# Tuning a nanobody against flagellar protein FliT

The target is flagellar protein FliT from Stenotrophomonas.

Target sequence: MDYEKLRDHFDVLAQQVVHDATSLGEHERKQKLLEMHQLVDRIVEVVPDHDDQASILCRLEDLVYRANSAINAAEQLENLRKKSALAYGWSLYAD

Starting nanobody, numbered sequentially along the chain: EVQLLESGGGEVQPGGSLRLSCAASGFTVSRSLISWYRQAPGKQREWVSVIFVVGYTSYAESVKGRFTISRDNAKNTLYLQMSSLRAEDTAVYYCVRIGRSPGGDSGSVIYYWGQGTLVTVKP

Predicted complex (target, then binder):
Amino acid sequence: MDYEKLRDHFDVLAQQVVHDATSLGEHERKQKLLEMHQLVDRIVEVVPDHDDQASILCRLEDLVYRANSAINAAEQLENLRKKSALAYGWSLYAD
Amino acid sequence: EVQLLESGGGEVQPGGSLRLSCAASGFTVSRSLISWYRQAPGKQREWVSVIFVVGYTSYAESVKGRFTISRDNAKNTLYLQMSSLRAEDTAVYYCVRIGRSPGGDSGSVIYYWGQGTLVTVKP
Repeated sequence: MDYEKLRDHFDVLAQQVVHDATSLGEHERKQKLLEMHQLVDRIVEVVPDHDDQASILCRLEDLVYRANSAINAAEQLENLRKKSALAYGWSLYAD
Repeated sequence: EVQLLESGGGEVQPGGSLRLSCAASGFTVSRSLISWYRQAPGKQREWVSVIFVVGYTSYAESVKGRFTISRDNAKNTLYLQMSSLRAEDTAVYYCVRIGRSPGGDSGSVIYYWGQGTLVTVKP
């Protein structure tokens, strides 16, 4: 598979995670991040050892960082919502 | 300013193990795209392994399953654990920080190279 097809696949996946992390389930977030990592490996193996490899690695690193940050933010928001729902539920019953 | 100092190279028998170290100064290893490259005698440099800021690692096919990249943030040091070494692993190993060119776009990169450490796997 050539670099451009792998890159396009990686870019679509990265956009899905970065933009949609909060609407994805926990399993799907982990699965998509795993697929991104697998694509990094495949991209590196098809790009020759030239200056382009370093530039491509920088771009891949940036998108993986952003996807990971979006997943972490979604998980933190879900944990806060769970804690708030329990506290709110206690208040309703206590009254 | 940016300095990378490799160590841990030496002579080893086939099937043996070595751990290479890269002491970094002038930048923070845990916040950098940092990598191992190697150059065998008479050959071009080749990429070996990389560790991303988030901790994801990737390896050249020729070393996958035998080499492990890692870092120690407290020591600001990158490592390459090599096992099941083969004669074709004989090379000078370089620690490399890959950064972006000042004032350039995202496609421009700068390599910061260490001096290298020699690994010799005897026949």

All structures and binding outcomes here are computed predictions, not measurements.

## 1. S58N

Problem: The binder's S58, in CDR2, hydrogen-bonds to target D41. Can the larger amide of S58N do the same job?

Solution: Predicted affinity is far lower, and the binder cannot be placed reliably. Asparagine may be too bulky for a site that suits a short hydroxyl. The starting design remains the current lead.

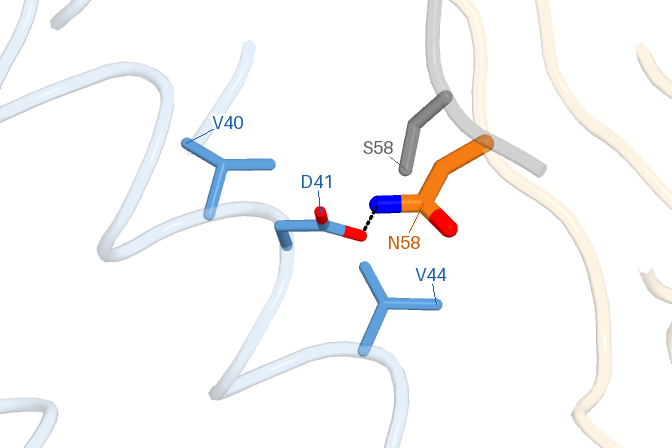
S58N beside target V40, D41 and V44, with the old side chain gray, the new one orange and target residues blue. The close-ups each come from a single predicted structure, whose polar contacts are dashed; the discussion ignores those that don't recur across predictions.

## 2. F52M and Y56H

Problem: In CDR2, F52 rests against target V40, L60, E61 and V64. Binder Y56 touches target H37 and V40, hydrogen-bonding to D41 and the H37 backbone. What follows from F52M with Y56H?

Solution: This candidate has lower predicted affinity, and the binder shifts. Methionine loses target L60 and V64, while histidine keeps V40 and D41 but loses H37. The larger rings probably cover this helical surface better, though either swap could be responsible.

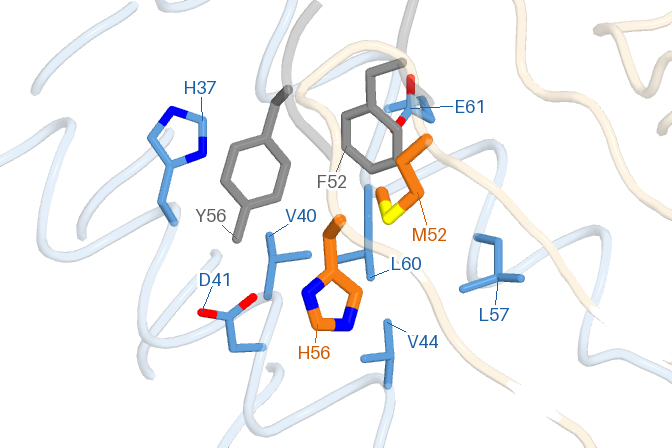
F52M and Y56H among target H37, V40, D41, L60 and E61.

## 3. V54T

Problem: V54 in CDR2 lies against target Y65 and N68. Does V54T, which trades a methyl for a hydroxyl, matter?

Solution: Predicted affinity is far higher, making this the current lead. Threonine keeps those neighbours and adds target V64, while binder G107 loses a backbone hydrogen bond to target S55. The hydroxyl may suit these partly polar surroundings, although no new hydrogen bond appears.

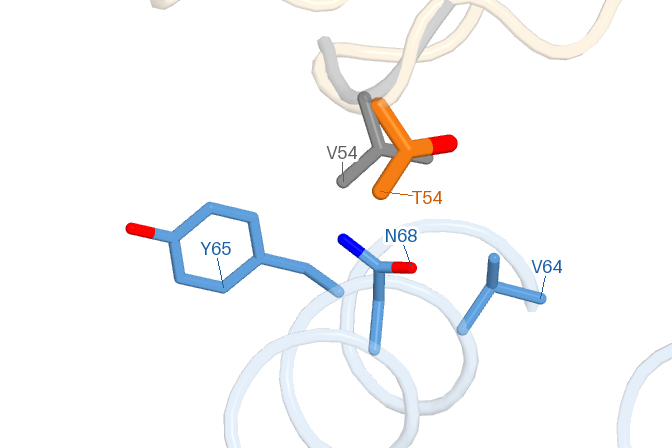
V54T with target V64, Y65 and N68.

## 4. G99R and Y111E

Problem: In CDR3, G99 only grazes target C58, and Y111 leans on target A54. How does adding charges through G99R and Y111E play out?

Solution: The pair gives higher predicted affinity and joins T54 in the current lead. Each new residue contacts the target much as its predecessor does, while binder T54 and I98 lose target V64 and C58, respectively. These contacts do not explain the gain.

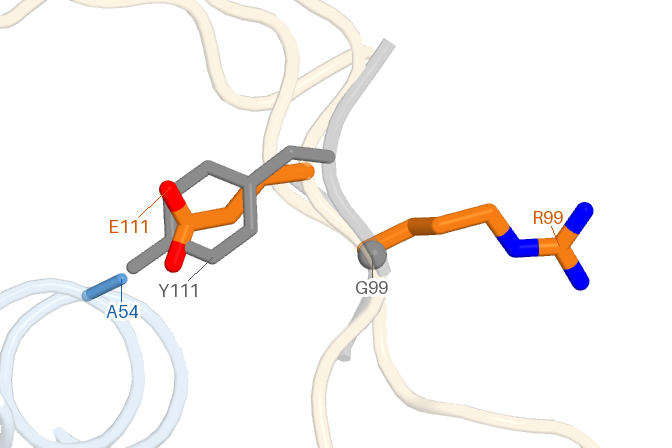
Y111E and G99R, shown with target A54.

## 5. F52Y and V53I

Problem: Binder F52 covers the patch around target V40 and V64. Next to it, V53 touches target E61 and Y65, and its backbone hydrogen-bonds to that glutamate. What do the modest enlargements F52Y and V53I bring?

Solution: They bring far lower predicted affinity and a different docking arrangement. The tyrosine hydrogen-bonds to target H37, and the isoleucine backbone to target D41. A hydroxyl may be unwelcome on the largely nonpolar patch, but neither swap is tested alone.

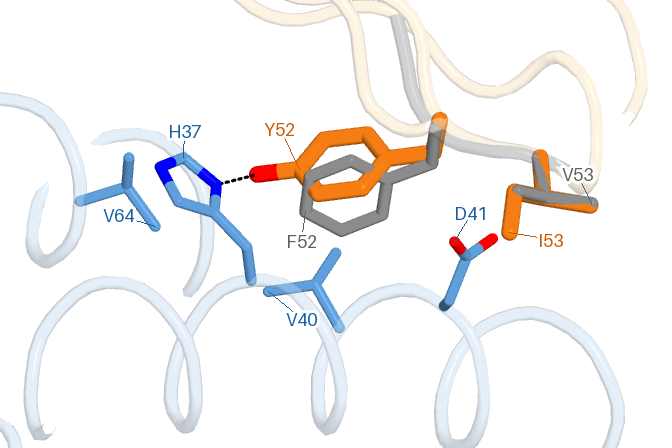
F52Y and V53I near target H37, V40, D41 and V64, with the old binder overlaid on the new pose.

## 6. L33E

Problem: L33 in CDR1 nestles against target L57, C58 and E61. What happens with L33E?

Solution: Predicted affinity ends up far lower. The glutamate loses target C58 and sits close to target E61, so charge repulsion probably compounds the loss of hydrophobic packing.

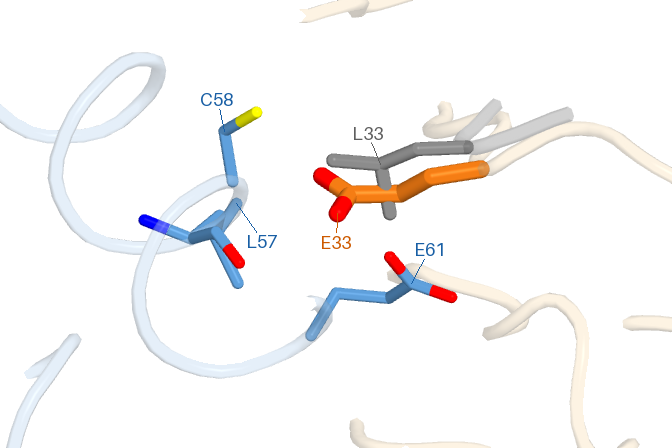
L33E facing target L57, C58 and E61.

## 7. S58D

Problem: Binder S58 still hydrogen-bonds to target D41. How does the carboxylate of S58D fare there?

Solution: The result is far lower predicted affinity, with no dependable bound structure. Aspartate is about as bulky as the asparagine tried earlier and probably also repels target D41.

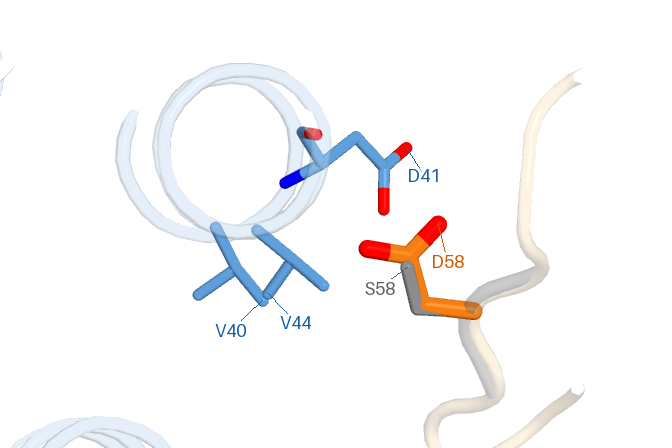
S58D laid onto the earlier design's pose, beside target V40, D41 and V44.

## 8. F52M and I98L

Problem: Binder F52 reaches target V40, L60, E61 and V64, while I98 in CDR3 meets target A54. Is staying hydrophobic, with F52M and I98L, enough?

Solution: No, predicted affinity is far lower. Leucine keeps target A54, but methionine misses target L60, and binder T54 trades target Y65 for a hydrogen bond to H37. Both methionine candidates lose L60, suggesting that the ring matters, although each carries a second swap.

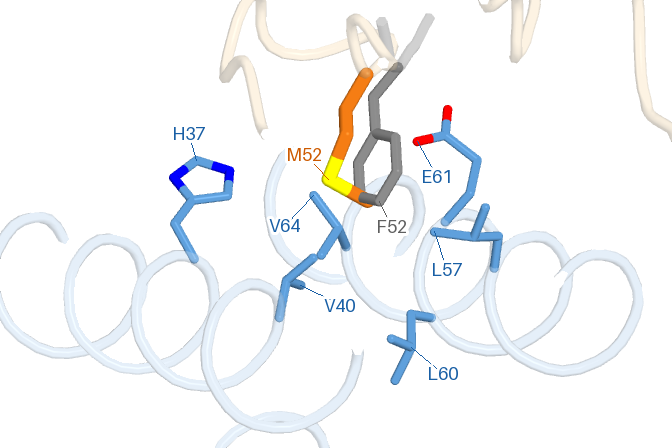
F52M amid target H37, V40, L60, E61 and V64.

## 9. L33V and T54V

Problem: Binder L33 spans target L57, C58 and E61, and binder T54 adjoins target Y65 and N68. What if both become valine, through L33V and T54V?

Solution: Far lower predicted affinity results. Binder V33 no longer reaches target L57 or C58, while V54 keeps threonine's partners. Undoing the favorable swap of candidate 3 probably hurts, and the shorter side chain at 33 may add to the cost.

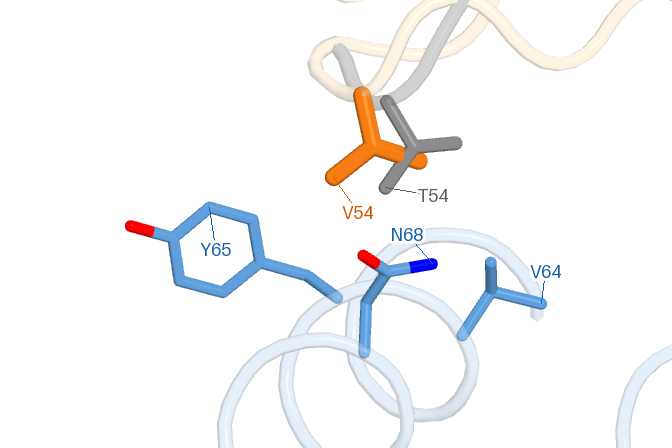
T54V next to target V64, Y65 and N68.

## 10. V53Y and R100N

Problem: Binder V53 contacts target E61 and Y65, and R100 in CDR3 forms a salt bridge with target D62. Where do V53Y and R100N leave the design?

Solution: Its predicted affinity is far lower. Tyrosine preserves valine's contacts, but the salt bridge disappears and binder T54 parts from target Y65. Lost charge pairing, added bulk or both could account for this.

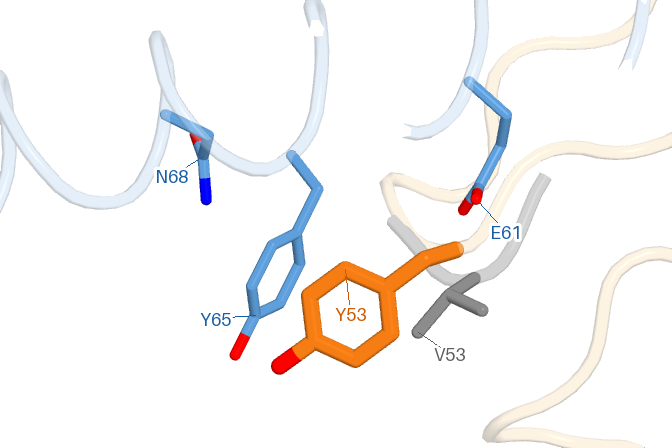
V53Y alongside target E61, Y65 and N68.

## 11. S58T and I98M

Problem: Binder S58 hydrogen-bonds to target D41, and binder I98 touches target A54. What is the effect of S58T with I98M?

Solution: Predicted affinity is essentially unchanged, so the current lead stays. Threonine keeps the bond and adds target V44, while methionine retains A54. Unlike asparagine and aspartate, threonine offers a short hydroxyl, which seems to be what position 58 needs.

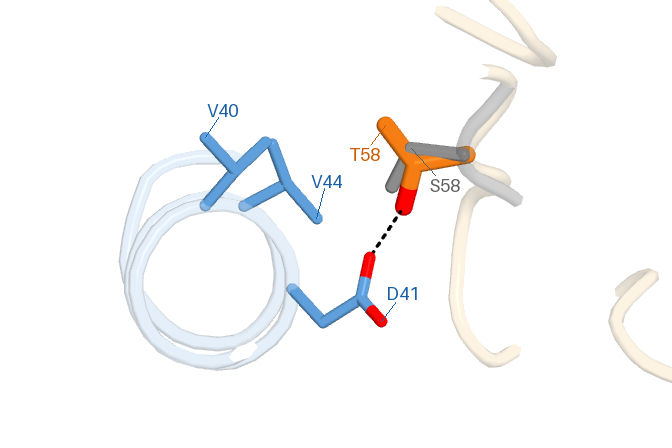
S58T opposite target V40, D41 and V44.

## 12. L33Y and T57P

Problem: Binder L33 sits on target L57, C58 and E61, whereas T57 in CDR2 just brushes target D41. How do L33Y and T57P perform?

Solution: Predicted affinity is far lower, and no trustworthy arrangement emerges. Tyrosine might crowd the leucine site, or proline might distort CDR2.

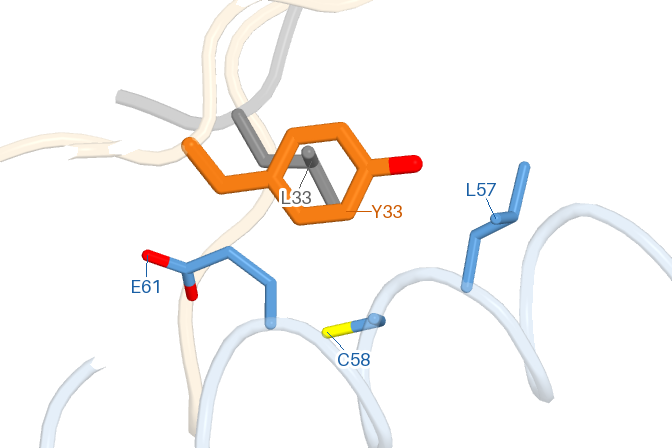
L33Y with target L57, C58 and E61.

## 13. L33G and S58D

Problem: L33G removes the binder side chain lying on target L57, C58 and E61, and S58D replaces the hydroxyl bonded to target D41. What is their joint effect?

Solution: Together they give far lower predicted affinity. The binder docks differently, with its G33 backbone bonded to target D41 and its D58 forming a salt bridge with target K30 and touching L34. These new contacts probably reflect displacement from the original fit.

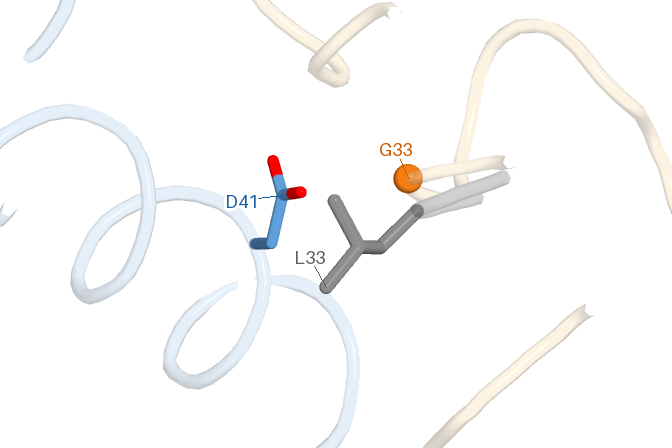
L33G and target D41, with the old binder superimposed on the new pose.

## 14. L33F and R100V

Problem: Binder L33 contacts target L57, C58 and E61, and binder R100 pairs with target D62. What comes of the hydrophobic swaps L33F and R100V?

Solution: Predicted affinity comes out far lower. Phenylalanine keeps leucine's partners, but valine cannot form the salt bridge. Binder F52 also loses target L60, and binder V53 loses target E61. The larger ring may nudge CDR2 aside, though its effect cannot be separated from that of the lost charge.

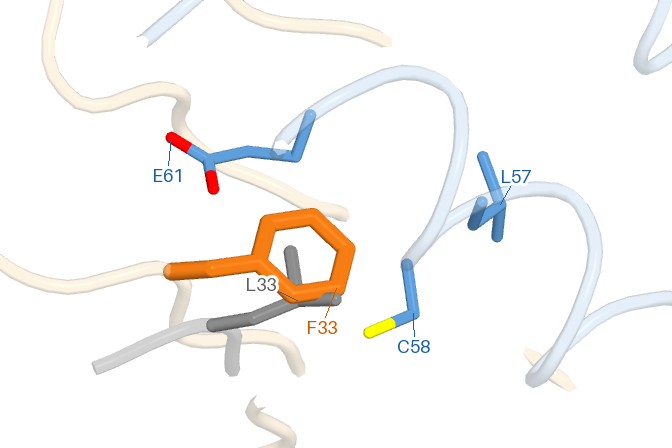
L33F against target L57, C58 and E61.

## 15. V53N and Y56T

Problem: Binder V53 meets target E61 and Y65, while binder Y56 engages target H37, V40 and D41. Do the small polar residues of V53N and Y56T suit these sites?

Solution: With far lower predicted affinity and an uncertain placement, the pair appears not to. Loss of nonpolar surface, perhaps especially the ring, is a plausible cause.

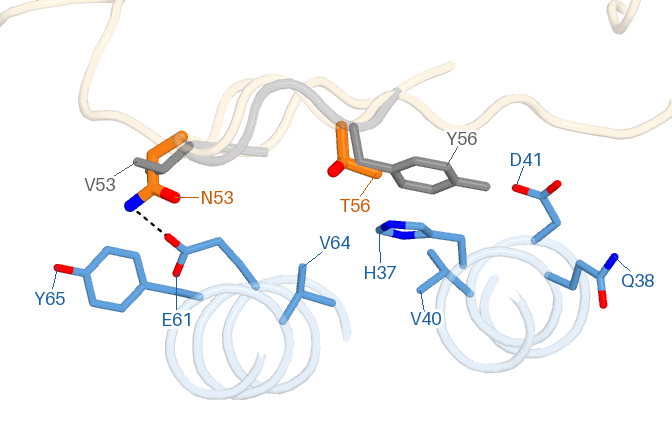
V53N and Y56T with target H37, V40, D41, E61 and Y65.

## 16. Y56N and G107F

Problem: Binder Y56 lies over target H37 and V40 and bonds to D41. In the current lead, the backbone of G107 in CDR3 again hydrogen-bonds to target S55. What do Y56N and G107F do?

Solution: They leave predicted affinity far lower, without a credible bound structure. Asparagine may cover too little of the target, or CDR3 may need glycine's flexibility.

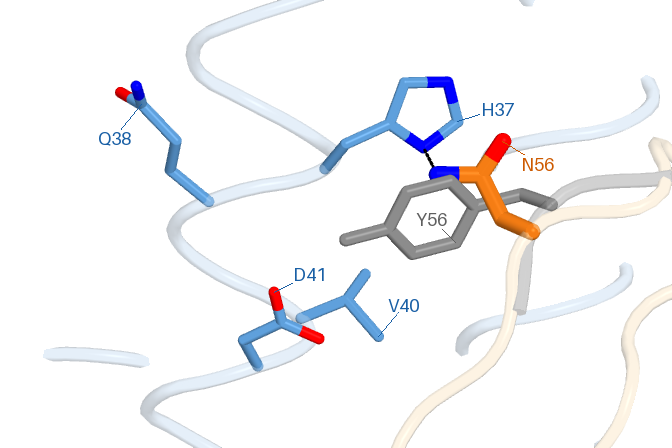
Y56N near target H37, Q38, V40 and D41.

## 17. V53K and Y56F

Problem: Binder V53 touches target E61 and Y65, and binder Y56 hydrogen-bonds to target D41 and the H37 backbone. V53K adds a charge and Y56F removes a hydroxyl. Which way does the balance tip?

Solution: Predicted affinity is higher, and this candidate becomes the current lead. Phenylalanine gives up the hydrogen bonds yet stays against target H37 and V40, suggesting that the ring matters more than the hydroxyl. Lysine loses target Y65 but keeps the packing and backbone bond with target E61. Its charge may suit that acidic neighbour, though no salt bridge appears and neither swap is isolated.

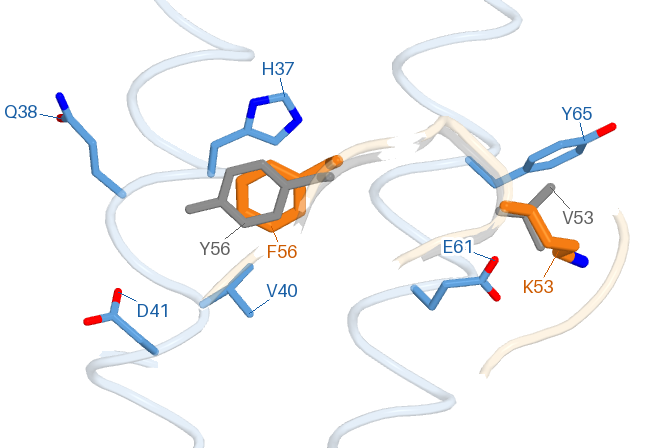
Y56F and V53K with target H37, V40, D41, E61 and Y65.

## 18. F56E and R100K

Problem: Binder F56 covers target H37 and V40, and binder R100 now rests on target C58. How does a candidate with F56E and R100K compare?

Solution: Its predicted affinity is far lower, and its position on the target is unresolved. Glutamate removes the ring and may repel target D41, although the milder lysine swap could contribute.

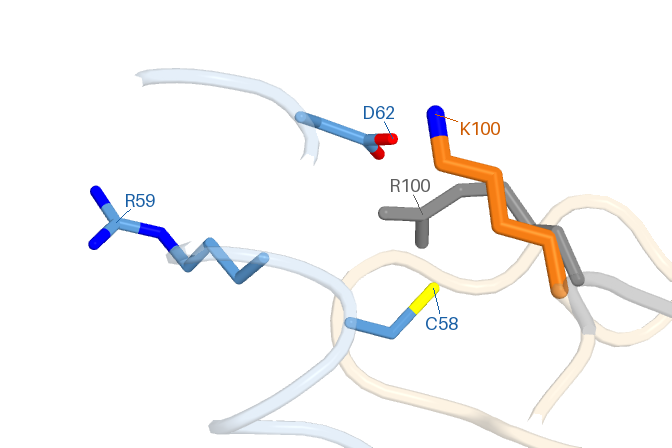
R100K laid onto the earlier design's pose, near target C58, R59 and D62.

## What the predictions favor

The best design is candidate 17, which carries V53K, V54T, Y56F, G99R and Y111E. Its predicted affinity is far higher than the starting design's, and its interface is modelled with confidence.

Final sequence: EVQLLESGGGEVQPGGSLRLSCAASGFTVSRSLISWYRQAPGKQREWVSVIFKTGFTSYAESVKGRFTISRDNAKNTLYLQMSSLRAEDTAVYYCVRIRRSPGGDSGSVIEYWGQGTLVTVKP

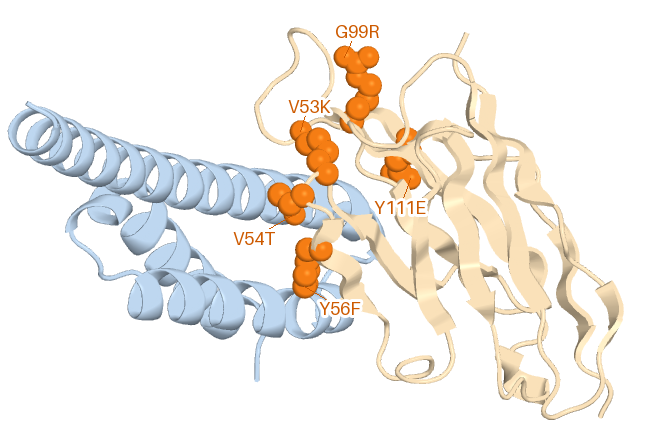
The final complex, with the target pale blue, the binder pale orange and side chains that differ from the start as orange spheres.

The predictions favor a binder with well-fitted hydrophobic side chains on FliT's helices: leucine at 33 against target L57 and C58, phenylalanine at 52 across target V40, L60 and V64, and phenylalanine or tyrosine at 56 over target H37 and V40. Binder W47, I98 and V109 extend this packing toward target V44 and A54.

Around that core, they favor threonine at binder position 54, a short hydroxyl at 58 facing target D41, and a backbone hydrogen bond from 53 to target E61, with lysine a suitable side chain there. Arginine at binder position 100 seems worth keeping, though it is only ever replaced alongside another swap.

They disfavor acidic side chains near target D41 or E61, and an amide at binder position 58. On the less direct evidence of paired swaps, it is also best to avoid resizing binder L33, replacing F52 or removing the ring at 56.